# Minibinder mutations against a Coccomyxa viridis DUF7888 protein

The target is the DUF7888 domain-containing protein from Coccomyxa viridis.

Target sequence: MDTRAVPCLLISALLLSSSSMSAEARRAQLGVPTQQDHPASSARQLKAKGAGGELTDLMIQVAQAISSTIQADKATREQFAGKTVANLYAKRPNYSFVTACTCQPHTMTGAFVQQHVECYYTLGTSQGYDVYAVKNGNKATFTLTGDGGDINWGFIGANIQRNGKTLSFT

Starting minibinder: MKMRKLKLYKEDGTLLATVYIDENGKVELSEDSKVKLIRNVFINGMQVLFFETKDGETFAAFIFDDNRAEFGSSDDNFKVIEVEE

Modelled complex:
């Protein structure tokens, strides 16, 4: 049975490895331009990052990794929102996630963490997205009032109730 | 019934699982798999499988209609090989 199968191609290590290596390098770069890690009068930045800060750093890292695959033509822009939430959920399955394009009106209320990220698809050209995380057991409501195409949003979570473009988290 | 067969490997070449996917997206793992499937969902038309290792680590694999599969995020040390029949 396995002897009749197409032989396993050499591992897709190039695709997966380049994504892994690129994400670590890109995370270091993204962390510098978009965040202030130093309070104005304090040098205790390492202790200022709590669970929310680790989560927002993860959102940046994951978004950068997905963006890099799109820039390399290994993924499409329509996949950014969905892949971002899927990868975040794999790393933090006790949270629900939403990624939504800043180009489409949306609201989030309740208990959540938010981080702005960018999807790059050419040099100097990008589209902004908001990433939301809701810890399981916390209540929140997300509403997308703009266009709901795949390019504009994606979500996953254990305790999401969907009604149209409104997500209720519990 | 036409089944897709995928082999999931670690970076060091260790076989983690053999995954069978039918035409409806239903998934079965081989008995000798070292991981368990914890979710099988579609996100924006992409099939996404979430696996858990014995150490409690979770990872994702994306399954595409053109007989491609890939691991998620930059931290993945896993590789996927599509085997057609």
């Amino acid at each position: 049975m396995d002897t009749r199968a197409v032989p396993c191609l050499l591992i897709s290590a190039l695709l997966l490895s380049s994504s892994s290596m690129s994400a670590e390098a890109r995370r270091a770069q993204l962390g510098v331009p978009t965040q202030q890690d130093h309070p104005a009068s304090s040098a205790r930045q390492l202790k200022a990052k709590g669970a929310g800060g680790e989560l927002t750093d993860l959102m940046i890292q994951v978004a950068q990794a997905i963006s890099s695959t799109i820039q390399a033509d290994k993924a499409t822009r329509e996949q950014f929102a969905g892949k971002t939430v899927a990868n975040l959920y794999a790393k933090r399955p006790n949270y629900s996630f939403v990624t939504a394009c800043t180009c489409q009106p949306h609201t989030m209320t309740g208990a959540f963490v938010q981080q702005h990220v960018e999807c790059y698809y050419t040099l100097g050209t990008s589209q902004g997205y908001d990433v939301y995380a809701v810890k399981n057991g916390n209540k929140a409501t997300f509403t997308l009032t703009g266009d709901g195409g795949d390019i504009n949003w994606g979500f996953i979570g254990a305790n999401i109730q969907r009604n149209g473009k409104t997500l209720s988290f519990t | 019934m036409k089944m897709r067969k995928l082999k999931l490997y670690k970076e060091d070449g260790t076989l983690l699982a053999t995954v069978y996917i039918d035409e409806n997206g239903k998934v079965e793992l081989s008995e000798d798999s070292k991981v368990k499937l914890i979710r099988n969902v579609f996100i924006n038309g992409m099939q996404v499988l979430f696996f858990e290792t014995k150490d409690g680590e979770t990872f994702a694999a994306f399954i595409f209609d053109d007989n491609r599969a890939e691991f998620g995020s930059s931290d993945d040390n896993f590789k996927v090989i599509e085997v057609e029949e």

All structures and binding effects described here are computed rather than measured.

## Binder loop residue 74 and the neighboring sheet

Ser74 to Leu is expected to improve binding. In this binder loop, serine has no lasting contact with the target. Leucine packs against the target's helical residues Gln61, Val62 and Lys91, and the binder settles into a different position. The larger nonpolar side chain probably covers surface that serine cannot reach. This mutant becomes the running best.

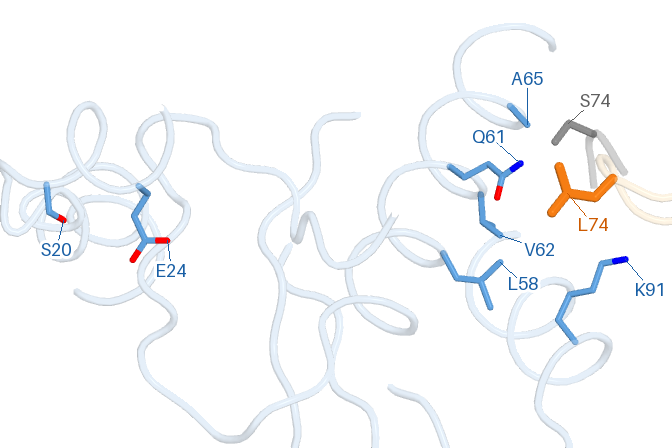
Ser74 to Leu, with the old side chain in gray, the new one in orange and target residues, including Gln61, Val62 and Lys91, in blue. Only one of the repeated predictions is pictured each time, with dashes for its possible hydrogen bonds; some don't hold up in repeat predictions, and the text doesn't count them.

Think of Ile43 to Phe, Phe64 to Tyr and Gly72 to Asn together as a large downgrade to predicted binding. Ile43, on binder strand 4, fits against target Gly82, Val85, Ala86 and Ile156, whereas phenylalanine keeps only Gly82 and Val85. The binder moves, and its Asn44 and Ser73 lose their hydrogen bonds to the target. New bonds from binder Tyr64 to target Lys83 and from binder Thr58 to the target's Ala90 backbone do not compensate, and Asn72 makes little contact. The ring at 43 may be too bulky, though its effect is not isolated.

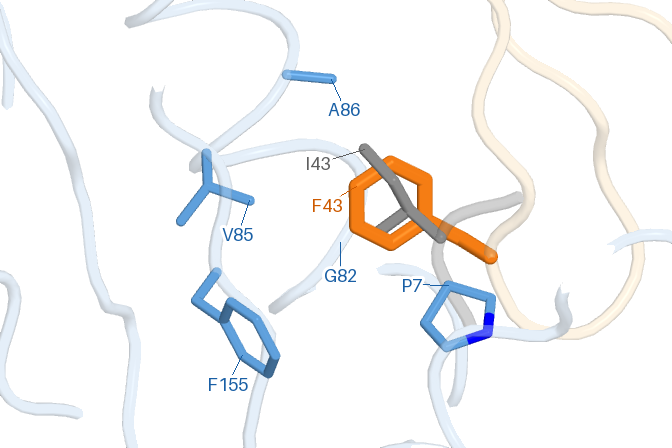
Ile43 to Phe near target Gly82, Val85 and Ala86, with the old binder overlaid on the new pose.

Bearing the Phe59 to Tyr substitution, the binder is predicted to bind the target far less strongly. Phe59, on strand 6, only grazes target Ala90, and the mutant cannot be placed reliably on the target. So slight a contact does not explain why an added hydroxyl costs so much.

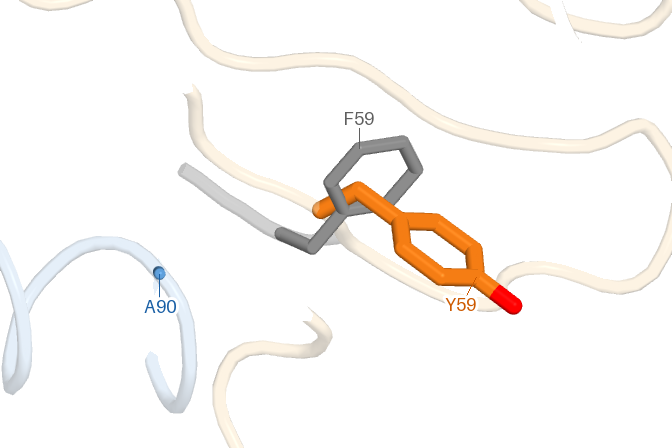
Phe59 to Tyr beside target Ala90, with the mutant overlaid on the earlier design's pose.

Combining Asn44 to Tyr, Met46 to Phe and Phe50 to His within the binding region strongly disfavors modelled binding, leaving no dependable bound arrangement. In the running best, the binder's loop residue Asn44 hydrogen-bonds to the backbone of target Asp150 and Trp153. On binder strand 5, Met46 lies along target Gln79, Gly82 and Lys83, while Phe50 covers target Ala86, Tyr89, Ala90 and Ile156. Losing the compact amide, the flexible chain or the nonpolar ring could each be responsible.

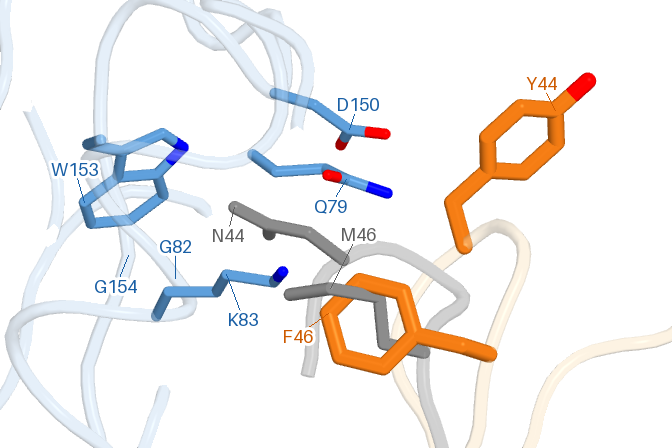
Asn44 to Tyr and Met46 to Phe, overlaid on the earlier pose, near target Gln79, Lys83, Asp150 and Trp153.

Computed for Val41 to Ile, Asn44 to His and Leu74 to Pro: much weaker binding to the target. The mutant's placement is uncertain. Binder Val41 only brushes target Ile156, so the likelier causes are disruption of Asn44's hydrogen bonds and of Leu74's packing. Proline may also distort the binder loop.

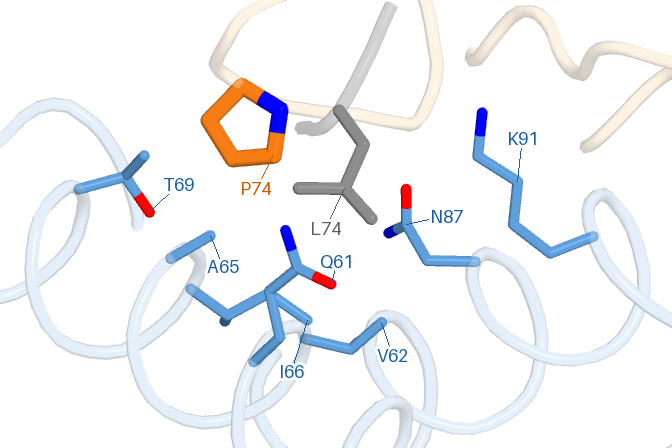
Leu74 to Pro, overlaid on the earlier pose, near target Gln61, Val62 and Lys91.

## Around target Asn87, Tyr89 and Ala90

The Arg39 to Lys variant's predicted binding parallels that of the running best. Arginine on binder strand 4 rests against target Tyr89, and lysine keeps that contact while also reaching target Ile156. Both offer a long aliphatic stem with a positive tip, which may make them interchangeable here. Arg39 stays.

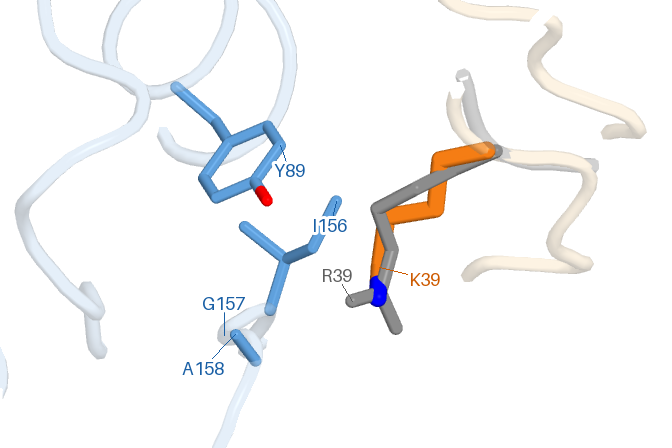
Arg39 to Lys with target Tyr89, Ile156, Gly157 and Ala158.

The combination of Phe59 to Asp, Gly72 to Ala and Leu74 to Met is expected to weaken binding. Binder Ala72 gains packing against target Asn87, but Met74 holds none of leucine's contacts, and Asp59 still only skims target Ala90. As the binder repositions, its Ser73 backbone loses a hydrogen bond to target Asn87, and its Asp75 loses a salt bridge to target Lys91. Flexible methionine may anchor the loop less well than leucine, although the other mutations could contribute.

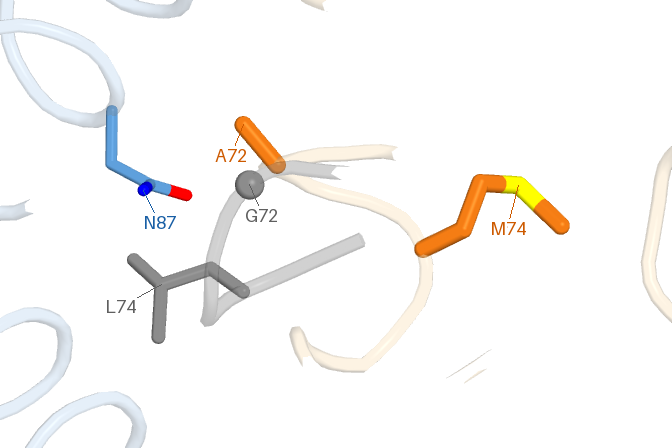
Leu74 to Met and Gly72 to Ala with target Asn87, the old binder overlaid on the new pose.

Think of Ile43 to Val, Phe50 to Gln and Ser73 to Asn as a major downgrade to computed binding. No trustworthy bound structure emerges. Binder Ile43 and Phe50 normally share the nonpolar patch at target Ala86 and Ile156, so shortening one and making the other polar plausibly undermines it. Binder Ser73 bonds to target Asn87 through its backbone, which asparagine could in principle still do.

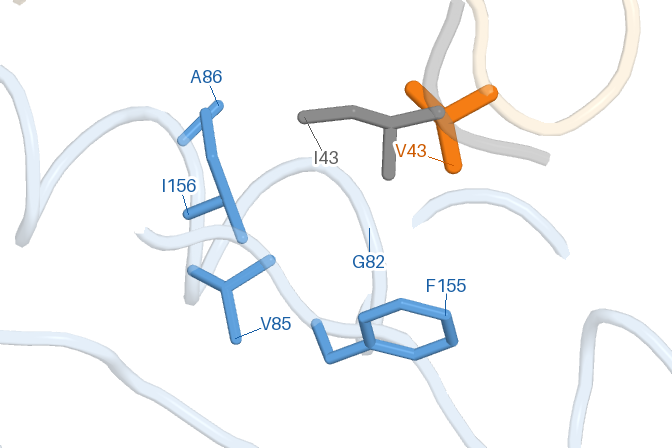
Ile43 to Val, overlaid on the earlier pose, near target Val85, Ala86 and Ile156.

Bearing the Thr58 to Ile, Ala60 to Pro and Ser73 to Ala substitutions, the binder is predicted to bind more strongly. On binder strand 6, Ile58 keeps threonine's contact with target Ala90 and extends to target Pro93, while Pro60 packs against Ala90 where alanine hardly reaches it. In the binder loop, Ala73 retains the backbone hydrogen bond to target Asn87 and adds packing against target Ala65. The binder's position adjusts too. Better nonpolar coverage probably explains the gain, but no single mutation can take the credit. All three join Leu74 in the running best.

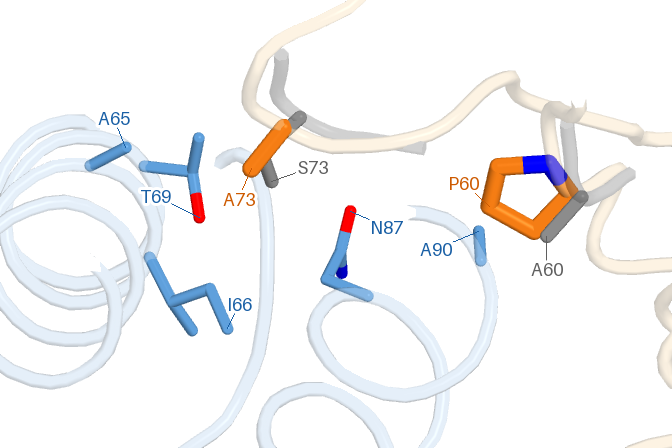
Ser73 to Ala and Ala60 to Pro near target Ala65, Asn87 and Ala90.

## The nonpolar center and its flanking salt bridges

Introducing Ile43 to Lys, Ile58 to Arg and Asp75 to Pro within the binding region heavily disfavors predicted binding. Binder Lys43 hydrogen-bonds to the backbone of target Phe155 but gives up isoleucine's packing. Binder Arg58 keeps target Pro93 and loses Ala90, and Pro75 cannot form the salt bridge to target Lys91. The displaced binder gains packing from Asn44 to target Gly82 and from Pro60 to target Asn87, without making up the loss. Placing charges against nonpolar surface is a likely cost.

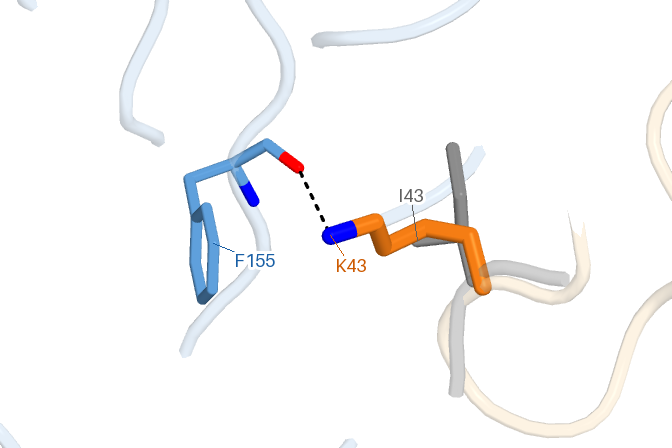
Ile43 to Lys with target Phe155, the old binder overlaid on the new pose.

Computed for Met46 to Leu, Phe50 to Val and Glu70 to Asp: far weaker binding, in an altered pose. Asp70, on binder strand 7, preserves the salt bridge to target Lys83, but neither Leu46 nor Val50 stays in contact with the target. Both are still hydrophobic, which suggests that strand 5 needs reach and shape as well as nonpolar character.

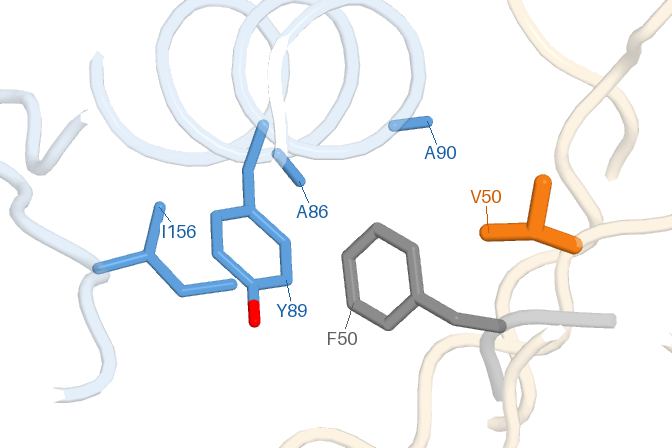
Phe50 to Val with target Ala86, Tyr89, Ala90 and Ile156.

The Val41 to Ser variant's modelled binding is on a par with the running best. Either side chain only brushes target Ile156, which may be why a small polar residue is tolerated. Binder Arg39 picks up packing against target Ile156, and binder Val48 against target Ala86, with no clear benefit. Val41 is kept.

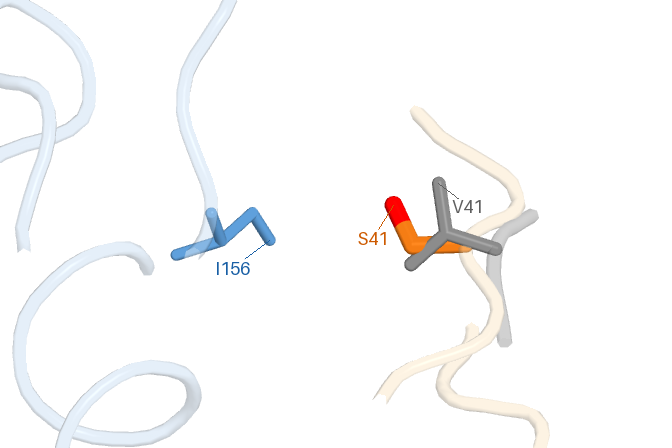
Val41 to Ser beside target Ile156.

Together, Val41 to Leu, Phe59 to Tyr and Phe62 to Leu are expected to weaken binding greatly, and the mutant has no reliable placement. Phe62, on binder strand 6, lies against target Lys83 and Ala86, and leucine may cover them less well. However, Tyr59 alone is already very damaging in the earlier prediction, so this result says little about Leu41 or Leu62.

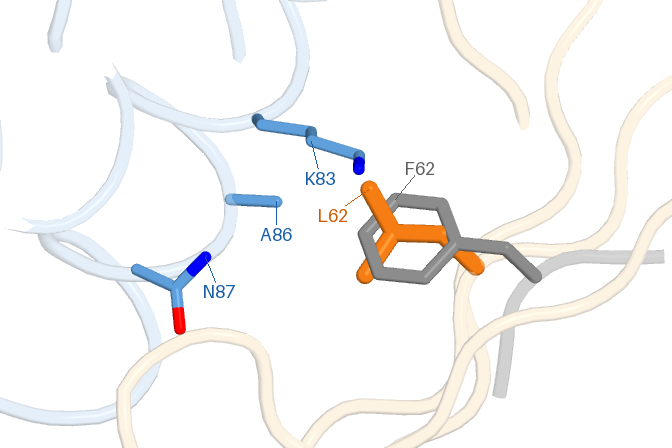
Phe62 to Leu with target Lys83, Ala86 and Asn87.

Think of Asp75 to Phe as a neutral mutation for predicted binding. This binder loop position trades its salt bridge with target Lys91 for packing against target Ala90 and Lys91. The binder shifts, and its Leu74 gains contact with target Ala65 while exchanging its packing on Lys91 for a backbone hydrogen bond. Gains and losses appear to cancel, and Asp75 stays.

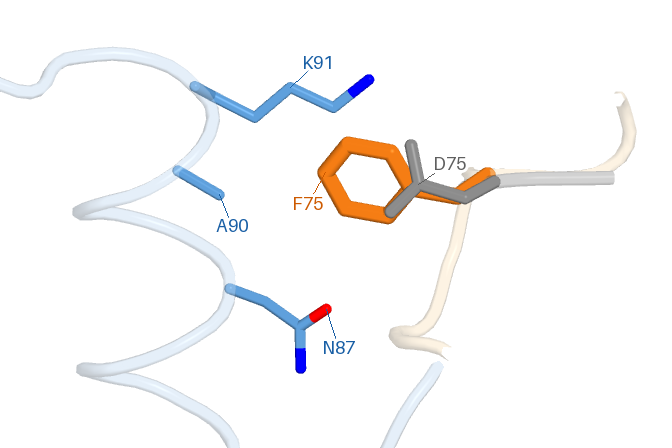
Asp75 to Phe near target Asn87, Ala90 and Lys91, with the old binder overlaid on the new pose.

## The binder's periphery and the edge at target Tyr89

Bearing the Gly25 to Ala substitution, the binder has about the same computed binding strength. Neither residue at this strand 3 position engages the target, so the added methyl presumably has nothing to offer the interface. It is not carried forward.

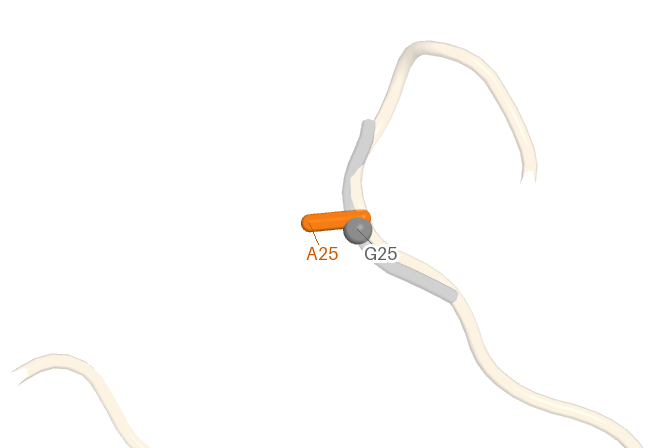
Gly25 to Ala, with no target residue near enough to draw.

Arg39 to Lys, now within the updated binding region, has a neutral influence on predicted binding. Here the binder's arginine packs against target Tyr89 and hydrogen-bonds to it and to the backbone of target Gly157. Lysine drops those bonds and packs against Tyr89 and Ile156 of the target, suggesting that the bonds are replaceable. Arg39 again stays.

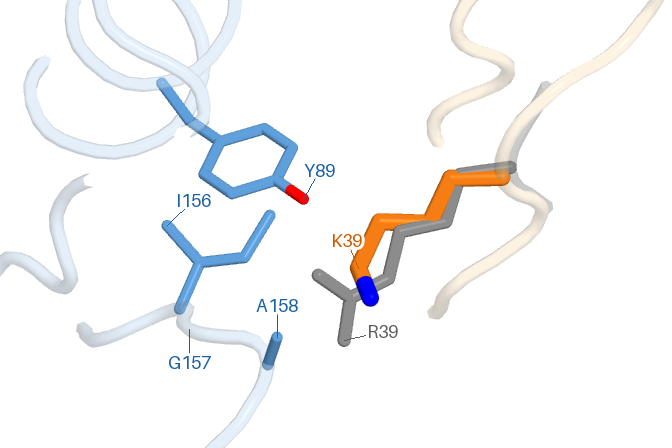
Arg39 to Lys beside target Tyr89, Ile156 and Gly157.

Computed for Lys79 to Tyr: essentially unaltered binding. Neither side chain on binder strand 8 makes a lasting target contact. The binder's position changes, for reasons the contacts do not reveal, and Lys79 is retained.

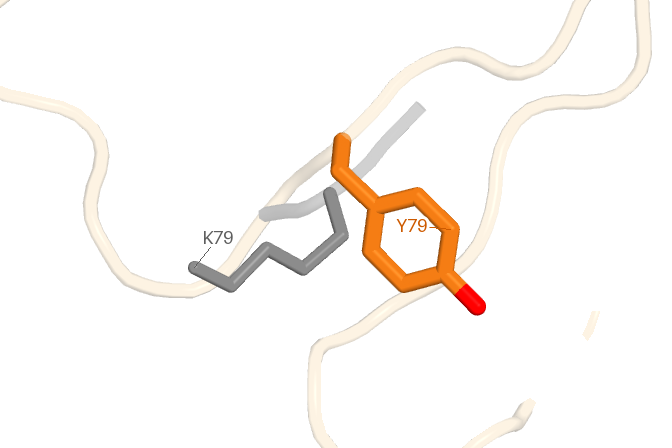
Lys79 to Tyr, with no target residue close enough to show.

With Arg4 to Lys, Arg39 to Lys and Lys54 to Glu, the variant's predicted binding parallels that of the running best. Binder positions 4, on strand 1, and 54, in a loop, have no steady hold on the target before or after. Lys39 repeats its exchange of hydrogen bonds for packing against target Ile156. None of these mutations is kept.

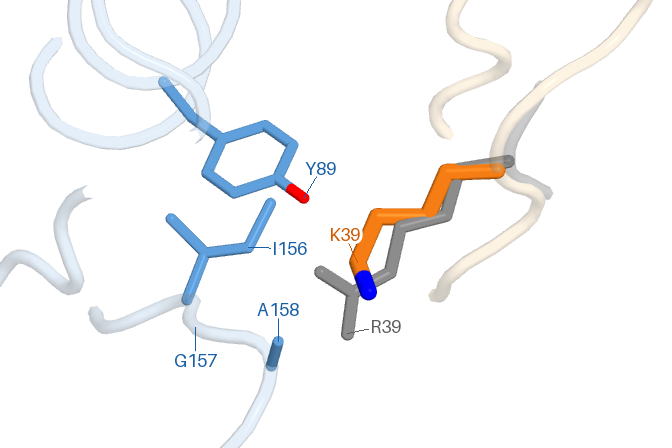
Arg39 to Lys in the triple mutant, with target Tyr89, Ile156, Gly157 and Ala158.

## The whole interface

The best design overall carries Ser74 to Leu, Thr58 to Ile, Ala60 to Pro and Ser73 to Ala. It is predicted to bind better than the starting minibinder, and its interface is modelled with confidence.

Final minibinder: MKMRKLKLYKEDGTLLATVYIDENGKVELSEDSKVKLIRNVFINGMQVLFFETKDGEIFPAFIFDDNRAEFGALDDNFKVIEVEE

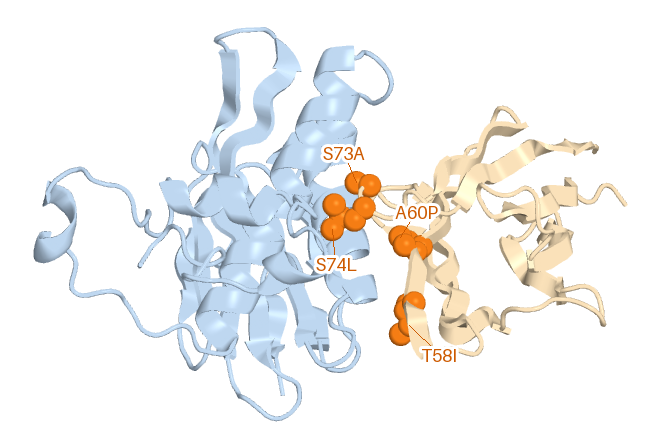
The final complex, with the target in pale blue, the binder in pale orange and side chains that differ from the start as orange spheres.

The predictions favor a fitted nonpolar sheet over the target helix from Gln79 to Lys91 and the adjacent Ile156. Binder Ile43, Met46, Phe50 and Phe62 form this center, with a branched aliphatic chain at 43, a long flexible one at 46 and aromatic rings at 50 and 62. Around it, binder Asn44 bonds to the target backbone, an acid at 70 pairs with target Lys83, and the backbone at 73 bonds to target Asn87. The evidence for these preferences comes from contacts and combined mutations, so individual requirements remain inferences.

The predicted gains come with extra nonpolar packing at the rim: binder Leu74 against target Gln61, Val62 and Lys91, and binder Ile58, Pro60 and Ala73, as a group, against target Ala90, Pro93 and Ala65. The binder tolerates lysine at 39, serine at 41 and phenylalanine at 75. The predictions favor avoiding tyrosine at 59, along with combinations that replace Asn44 or Leu74, or that shrink, enlarge or add polarity to the central side chains.